A binder for this site on a MoaD/ThiS family protein from Verrucomicrobiales faces a mixed chemical problem. It must cover greasy side chains on the target's strands while accommodating nearby charges, exposed backbone and a tail ending in two glycines, which have no side chains to grip.

Target sequence: MVLKIILFSVLQDVAGEQQIEMEVPMCGCNVEELLQFLYGKWAELEKWDSVIRIAVEHDYVDRTFKLRDGHVVALMPPMQGG

Starting design, a 77-residue minibinder: DLEKEILKIIEEKGLGSMVYFYFIEFVEAPDPTVKDVYDFLDVFAFAVSNSDDGEELYKKVKDLFWKLFDKLKKERQ

Computed backbone of the complex, before any changes:
């Protein structure tokens, strides 16, 4: 399954990239499973786990949302403020 | 009202809950920064990237958002 991962704000700094096209070895996964896979690649990302928001096709989704091949998944931190 | 004008664009164009709630977070932030403006504009650009009028919407919202930022900074000084 191939996904496009878009990282916003400080999360871009963690991964070193704004956009990542990624093949996930699982034949279908939900958002929580995707996050665990990403934390395995970027351990520093996991510290954001309690506050990170996930959007698919521009709408926020919960972690049970089932991903499909070609989905664009956006990872959103909370607004940092000054 | 700058806030209403931006919200109207988000709602009328069906840009989704991601942009809507991120905008609300910005407006409610006690001390928004220039980085917060750029972060929102990146999210907005993504939300309109597949729209035929996306470039026009981005330019309009960019202008309005900078004006909103200046207004909020003055109000909270």
């Amino acid at each position: 399954m191939v996904l496009k991962i878009i990282l916003f704000s400080v999360l871009q700094d963690v991964a070193g990239e704004q956009q990542i096209e990624m093949e996930v070895p699982m034949c279908g996964c939900n958002v929580e499973e995707l996050l665990q896979f990403l934390y395995g690649k970027w351990a520093e990302l996991e510290k954001w786990d309690s506050v990170i928001r996930i959007a698919v096709e521009h709408d926020y989704v919960d972690r049970t949302f089932k991903l499909r091949d070609g989905h664009v998944v956006a990872l959103m931190p909370p607004m940092q403020g000054g | 009202d700058l806030e209403k004008e931006i919200l109207k664009i988000i709602e009328e164009k069906g840009l989704g809950s991601m942009v809507y709630f991120y905008f609300i977070e910005f407006v409610e932030a006690p001390d928004p920064t220039v980085k917060d403006v750029y972060d929102f504009l990146d999210v907005f650009a993504f939300a309109v990237s597949n729209s035929d009028d996306g470039e026009e919407l981005y330019k309009k919202v960019k202008d309005l958002f900078w004006k909103l930022f200046d207004k909020l900074k003055k109000e909270r000084q």

All structures and binding outcomes here are computed, not measured. Mutations are always in the binder, and each candidate is built from and compared with the best design so far.

## Candidate 1

Q: What do G16H and F21Y do?

A: They are expected to reduce affinity. Loop residue G16 grazes target H58 and D59, whereas histidine finds no lasting partner. Position 21 rests on target Y60 with either ring. Despite new contacts from binder A29 and F46, binder S17 and M18 lose backbone hydrogen bonds, suggesting that replacing the flexible glycine disturbs the start of helix 2.

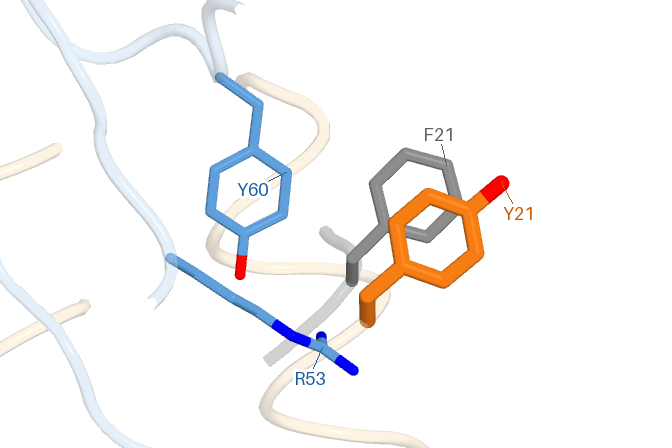
F21Y near target R53 and Y60, with the old side chain gray, the new one orange and target residues blue. The close-ups each come from a single predicted structure, whose polar contacts are dashed; some don't hold up in repeat predictions, and the text doesn't count them.

## Candidate 2

Q: How do M18Q and D36M fare?

A: Predicted affinity falls sharply, and the complex cannot be modelled reliably. M18 normally nestles among target A55, H58, Y60 and M76, a largely nonpolar setting that probably suits glutamine poorly. D36, in helix 3, normally hydrogen-bonds to the target's G81 backbone, which a methionine side chain is ill equipped to do.

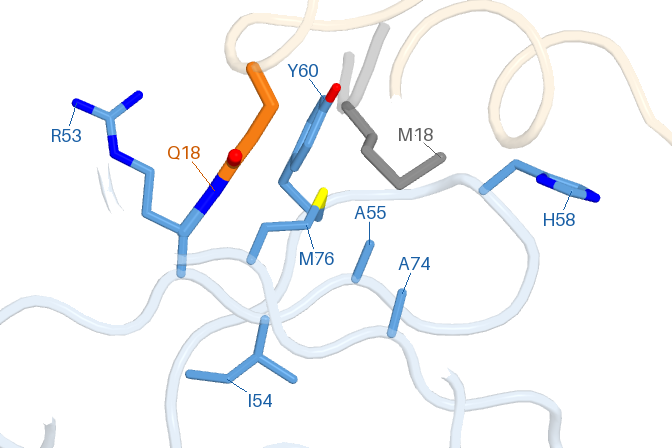
M18Q with target A55, H58, Y60 and M76.

## Candidate 3

Q: What happens with S17W and A47Y?

A: The design is predicted to bind far more weakly, with no dependable placement. S17 normally hydrogen-bonds along target H58 to Y60, while A47 in helix 3 just brushes H58. Large rings at either position may crowd this target loop.

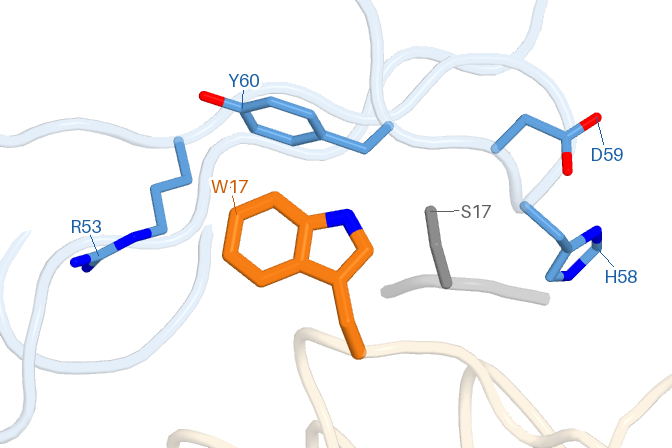
S17W beside target H58, D59 and Y60.

## Candidate 4

Q: What about S17L with V43Q?

A: The pair is expected to reduce affinity greatly and leaves the binding arrangement uncertain. Leucine lacks the hydroxyl that S17 offers the target's Y60 backbone. Glutamine puts a polar amide where V43 meets target F8 and M76. Either mismatch could be responsible.

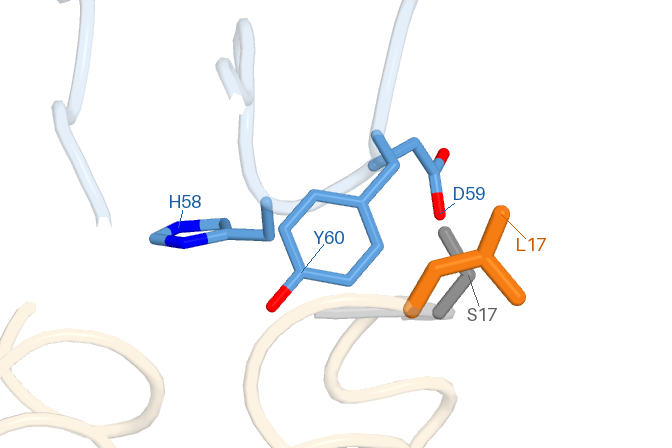
S17L, overlaid on the earlier design's pose, with target H58, D59 and Y60.

## Candidate 5

Q: What follows from E25M and D39E?

A: Predicted affinity drops steeply, and no trustworthy complex emerges. Methionine cannot reproduce E25's salt bridge to target R53 or its hydrogen bond to the M79 backbone. D39E keeps its charge, but the extra carbon may misalign the hydrogen bond to target S9.

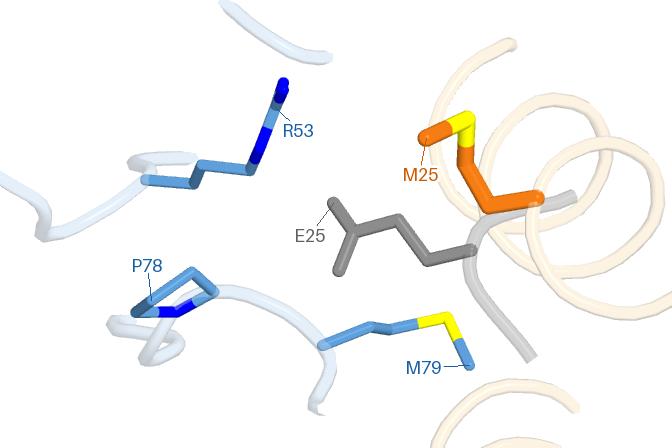
E25M near target R53, P78 and M79.

## Candidate 6

Q: How does the design respond to Y22H and D39S?

A: It is predicted to bind much more weakly, in an unresolved position. Y22 in helix 2 normally lies against target M76 and M79, and the smaller, more polar histidine probably covers these methionines less well. Serine at 39 may be too short to reach target S9.

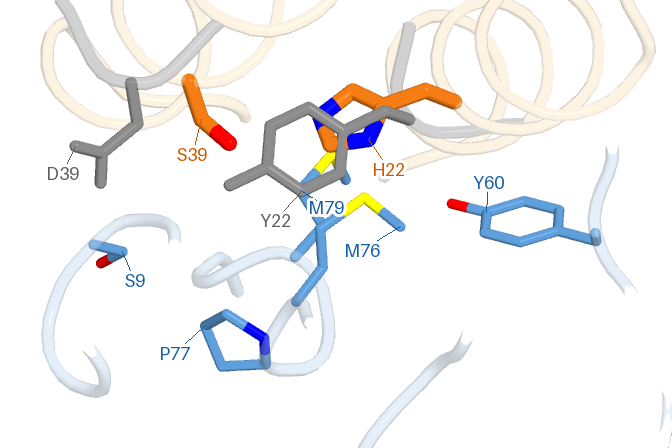
Y22H and D39S with target S9, M76 and M79.

## Candidate 7

Q: What is the effect of M18K and F26A?

A: A large fall in predicted affinity comes with an unreliable model of the complex. Lysine would bring a charge into M18's nonpolar niche by target A55 and M76, while alanine removes the ring that F26 sets against target M79. Both plausibly undermine hydrophobic burial.

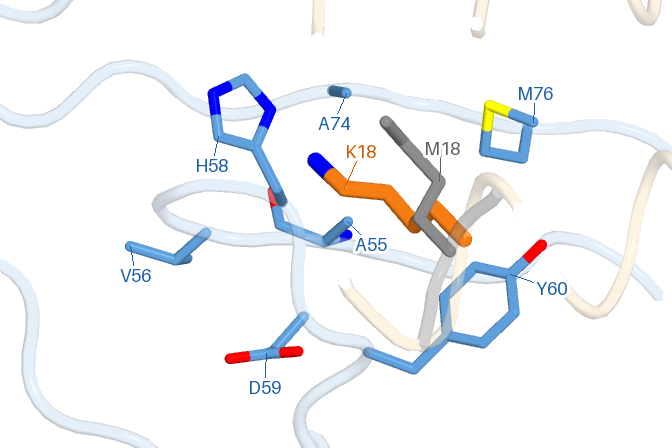
M18K, overlaid on the earlier design's pose, among target A55, H58, Y60 and M76.

## Candidate 8

Q: Where do A29L and D31V lead?

A: They are expected to enhance affinity greatly, and both are carried forward. In the loop between helices 2 and 3, A29 has no lasting contact, but leucine reaches target M79 and G81. V31 retains the backbone hydrogen bond to target G82 and also nestles against that residue, though binder D36 loses touch with M79. Nonpolar side chains probably cradle the tail better, and removing the aspartate may ease repulsion from the target's terminal carboxylate. The two contributions cannot be separated.

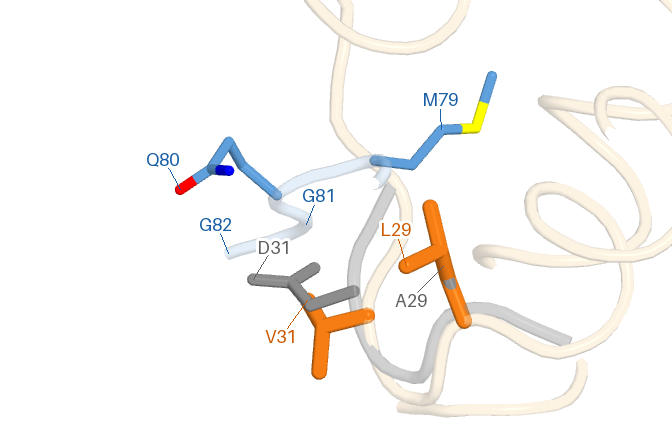
D31V and A29L along target M79 to G82.

## Candidate 9

Q: What comes of D36N and D63S?

A: Predicted affinity is about unchanged, so neither is kept. Asparagine trades D36's hydrogen bond to the target's G81 backbone for one to Q80 and touches M79, while binder V31 loses its packing against G82. Position 63, in helix 4, stays out of the interface. A short polar group seems sufficient at 36, even without charge.

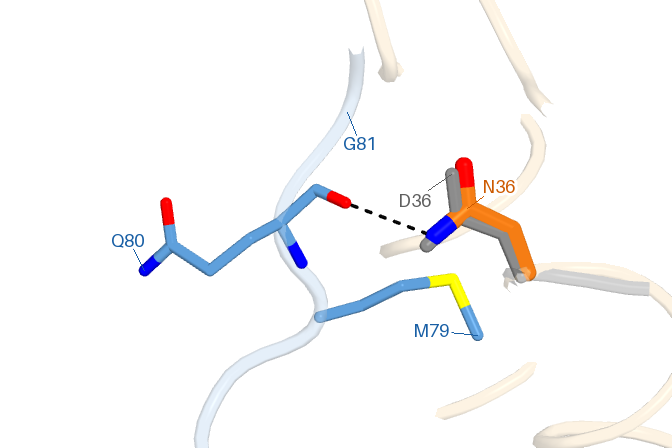
D36N beside target M79, Q80 and G81.

## Candidate 10

Q: What does F21Y do alongside D42T?

A: The design is predicted to bind about as tightly as before, and neither mutation is adopted. Y21 still rests on target Y60, and T42 meets target F8 as aspartate does. The preserved contacts suggest some tolerance at both positions, and point toward G16H as the likelier problem in candidate 1, although the background differs.

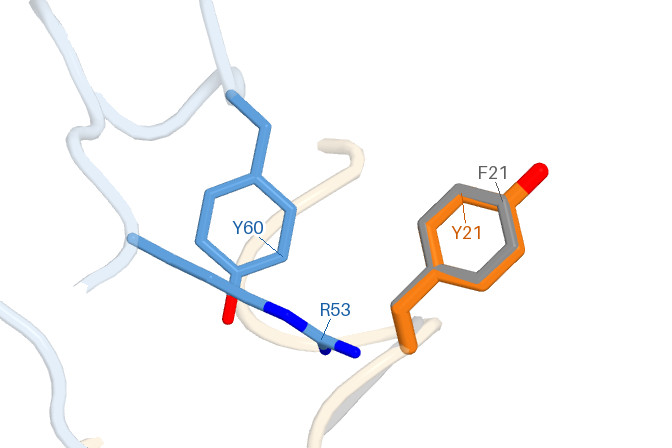
F21Y next to target R53 and Y60.

## Candidate 11

Q: How do S17V and A47L perform?

A: Predicted affinity falls a long way. V17 keeps the backbone hydrogen bond to target D59 but loses those to H58 and Y60. L47 presses more firmly on H58, and binder F40 gains contact with target M79. The added packing apparently cannot make up for the lost hydrogen bonds.

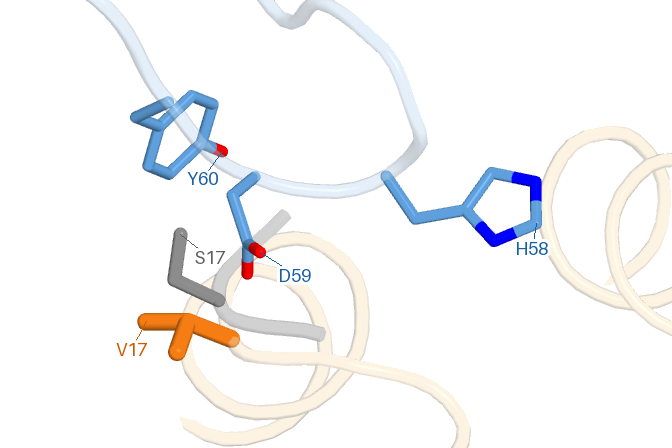
S17V with target H58, D59 and Y60.

## Candidate 12

Q: What results from D36K and F40N?

A: They are expected to reduce affinity severely, leaving no credible docked structure. Lysine replaces the short acid that bonds to the target's G81 backbone with a long, positive chain. F40 only skims target M79, so asparagine there may matter more by loosening the binder's own core.

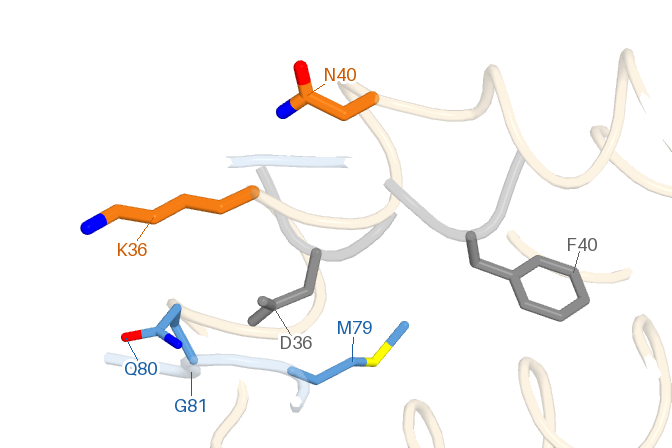
D36K and F40N, overlaid on the earlier design's pose, near target M79 to G81.

## Candidate 13

Q: And V43M with A47E?

A: This design is predicted to bind far more weakly. M43 keeps target F8 but loses M76, and E47 hydrogen-bonds to target H58. Other contacts appear, yet binder M18 and F46 lose their packing against H58, and D42 leaves F8. The longer side chains seem to rearrange the interface at a cost that the new bonds do not repay.

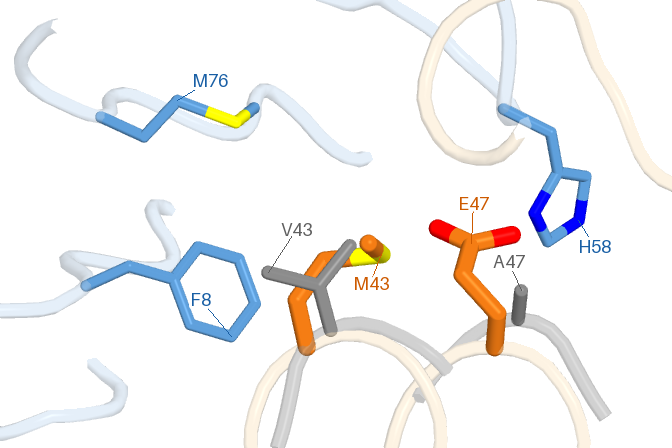
V43M and A47E with target F8, H58 and M76.

## Candidate 14

Q: What happens on introducing E25R and K35I?

A: Predicted affinity plunges, and the binder's placement is doubtful. In the best design so far, E25 hydrogen-bonds to the target's M79 backbone and K35 to target S9. Arginine brings positive charge toward target R53, and isoleucine has no polar group for S9, so either could contribute.

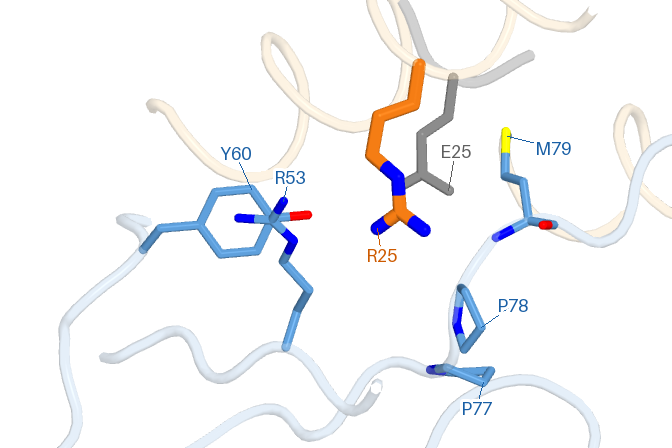
E25R near target R53, P78 and M79.

## Candidate 15

Q: How do V19T and F46Y affect the design?

A: Predicted affinity rises, and both join the best design so far. Position 19 in helix 2 has no persistent target contact before or after. Y46 in helix 3 covers target I6, F8, H58 and V72, just as phenylalanine does. Binder E25 gains contact with target P78, while V43 loses M76. These small shifts do not clearly explain the gain, and neither mutation can claim it alone.

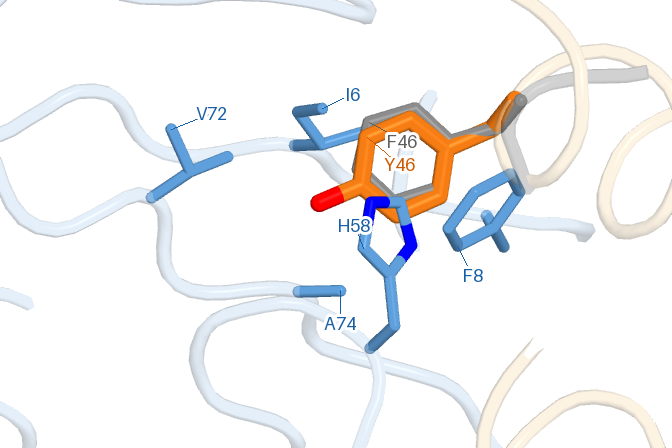
F46Y against target I6, F8, H58 and V72.

## Candidate 16

Q: What do D36L and F40M bring?

A: The pair is expected to reduce affinity markedly, with no convincing bound arrangement. Leucine cannot supply D36's hydrogen bond to the target's G81 backbone, echoing the methionine in candidate 2. F40M also removes a ring at the fringe of target M79, so the cause remains ambiguous.

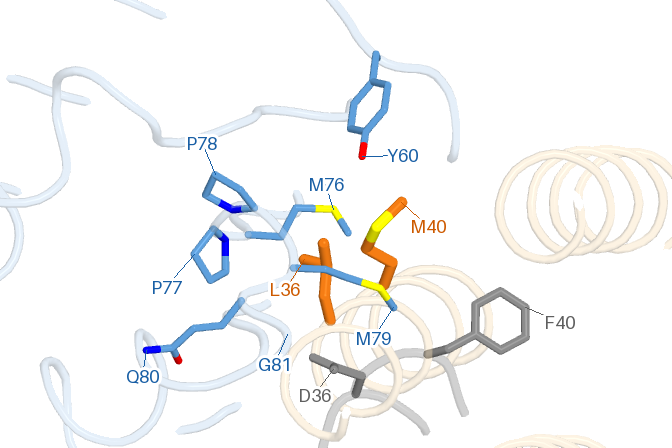
D36L and F40M, overlaid on the earlier design's pose, near target M76 to G81.

## Candidate 17

Q: What is the outcome of S17R and K35F?

A: The design is predicted to bind more weakly. R17 preserves the backbone bonds to target H58 and D59 and adds a salt bridge to D59, but loses serine's bond to Y60. F35 gives up the hydrogen bond to target S9. The retained and added bonds may explain why this loss is milder than with other replacements of S17.

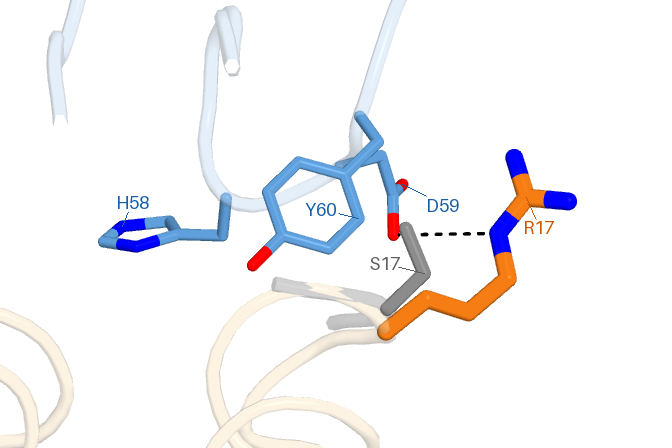
S17R beside target H58, D59 and Y60.

## Candidate 18

Q: How do L15V and D36E compare?

A: Predicted affinity falls. Loop position 15 only grazes target H58 with either side chain. E36 keeps the hydrogen bond to the target's G81 backbone and adds packing against M79 and G81, while binder T33 loses contact with G81. The longer acid may displace the tail, but the contacts give no clear answer.

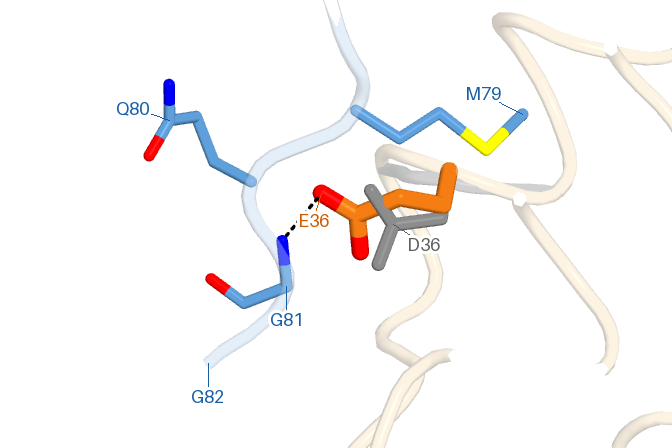
D36E along target M79 to G82.

## Candidate 19

Q: What do M18F and E25R change?

A: They are expected to reduce affinity substantially. F18 keeps target A55, M76 and the backbone bond to H58 and reaches A74, but no longer packs against H58 or Y60. R25 loses the hydrogen bond to the M79 backbone and replaces the salt bridge to target R53 with a close pair of positive charges. Repulsion and a poorer fit for the rigid ring probably outweigh new contacts from binder D39 and V43 to target M76.

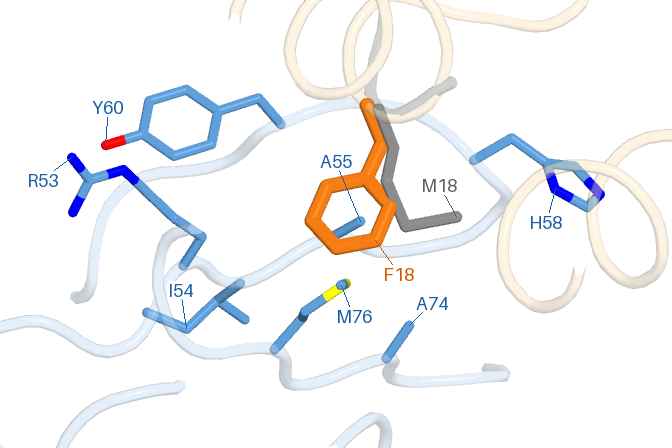
M18F among target A55, H58, Y60, A74 and M76.

## What the target wants

The best design overall is candidate 15, carrying V19T, A29L, D31V and F46Y. It is predicted to bind far more tightly than the starting design, with a confidently modelled interface.

Final sequence: DLEKEILKIIEEKGLGSMTYFYFIEFVELPVPTVKDVYDFLDVFAYAVSNSDDGEELYKKVKDLFWKLFDKLKKERQ

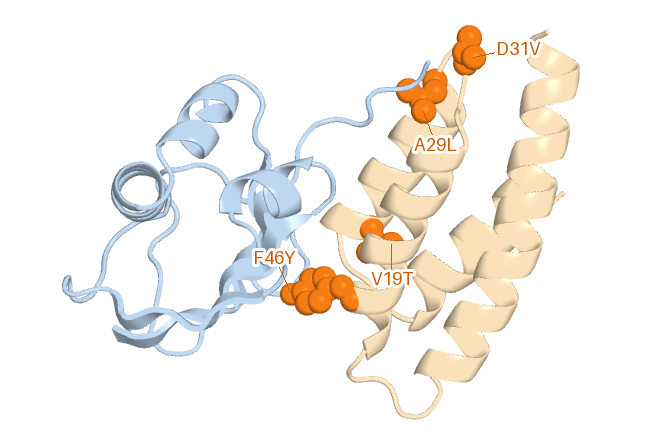
The final complex, with the target pale blue, the binder pale orange and side chains that differ from the start as orange spheres.

The predictions favor a nonpolar center: flexible methionine at binder position 18 among target A55, H58, Y60 and M76, aromatic rings at 21, 22 and 26 against Y60 and the methionines, compact valine at 43 on F8, and tyrosine at 46 over I6, F8, H58 and V72. The largest predicted gain comes from leucine at 29 and valine at 31 together, lining the target's tail.

Around that center, they favor well-placed polar groups in the binder: S17 for the target's H58 to Y60 backbone, E25 for R53 and the M79 backbone, K35 and D39 for S9, and aspartate or asparagine at 36 for the tail.

They disfavor replacing G16 or S17, polar or rigid substitutes at 18, positive charge at 25, long or greasy side chains at 36, and enlargement at 43 or 47. Because every candidate changes two positions, these preferences are inferences, firmest where several candidates agree.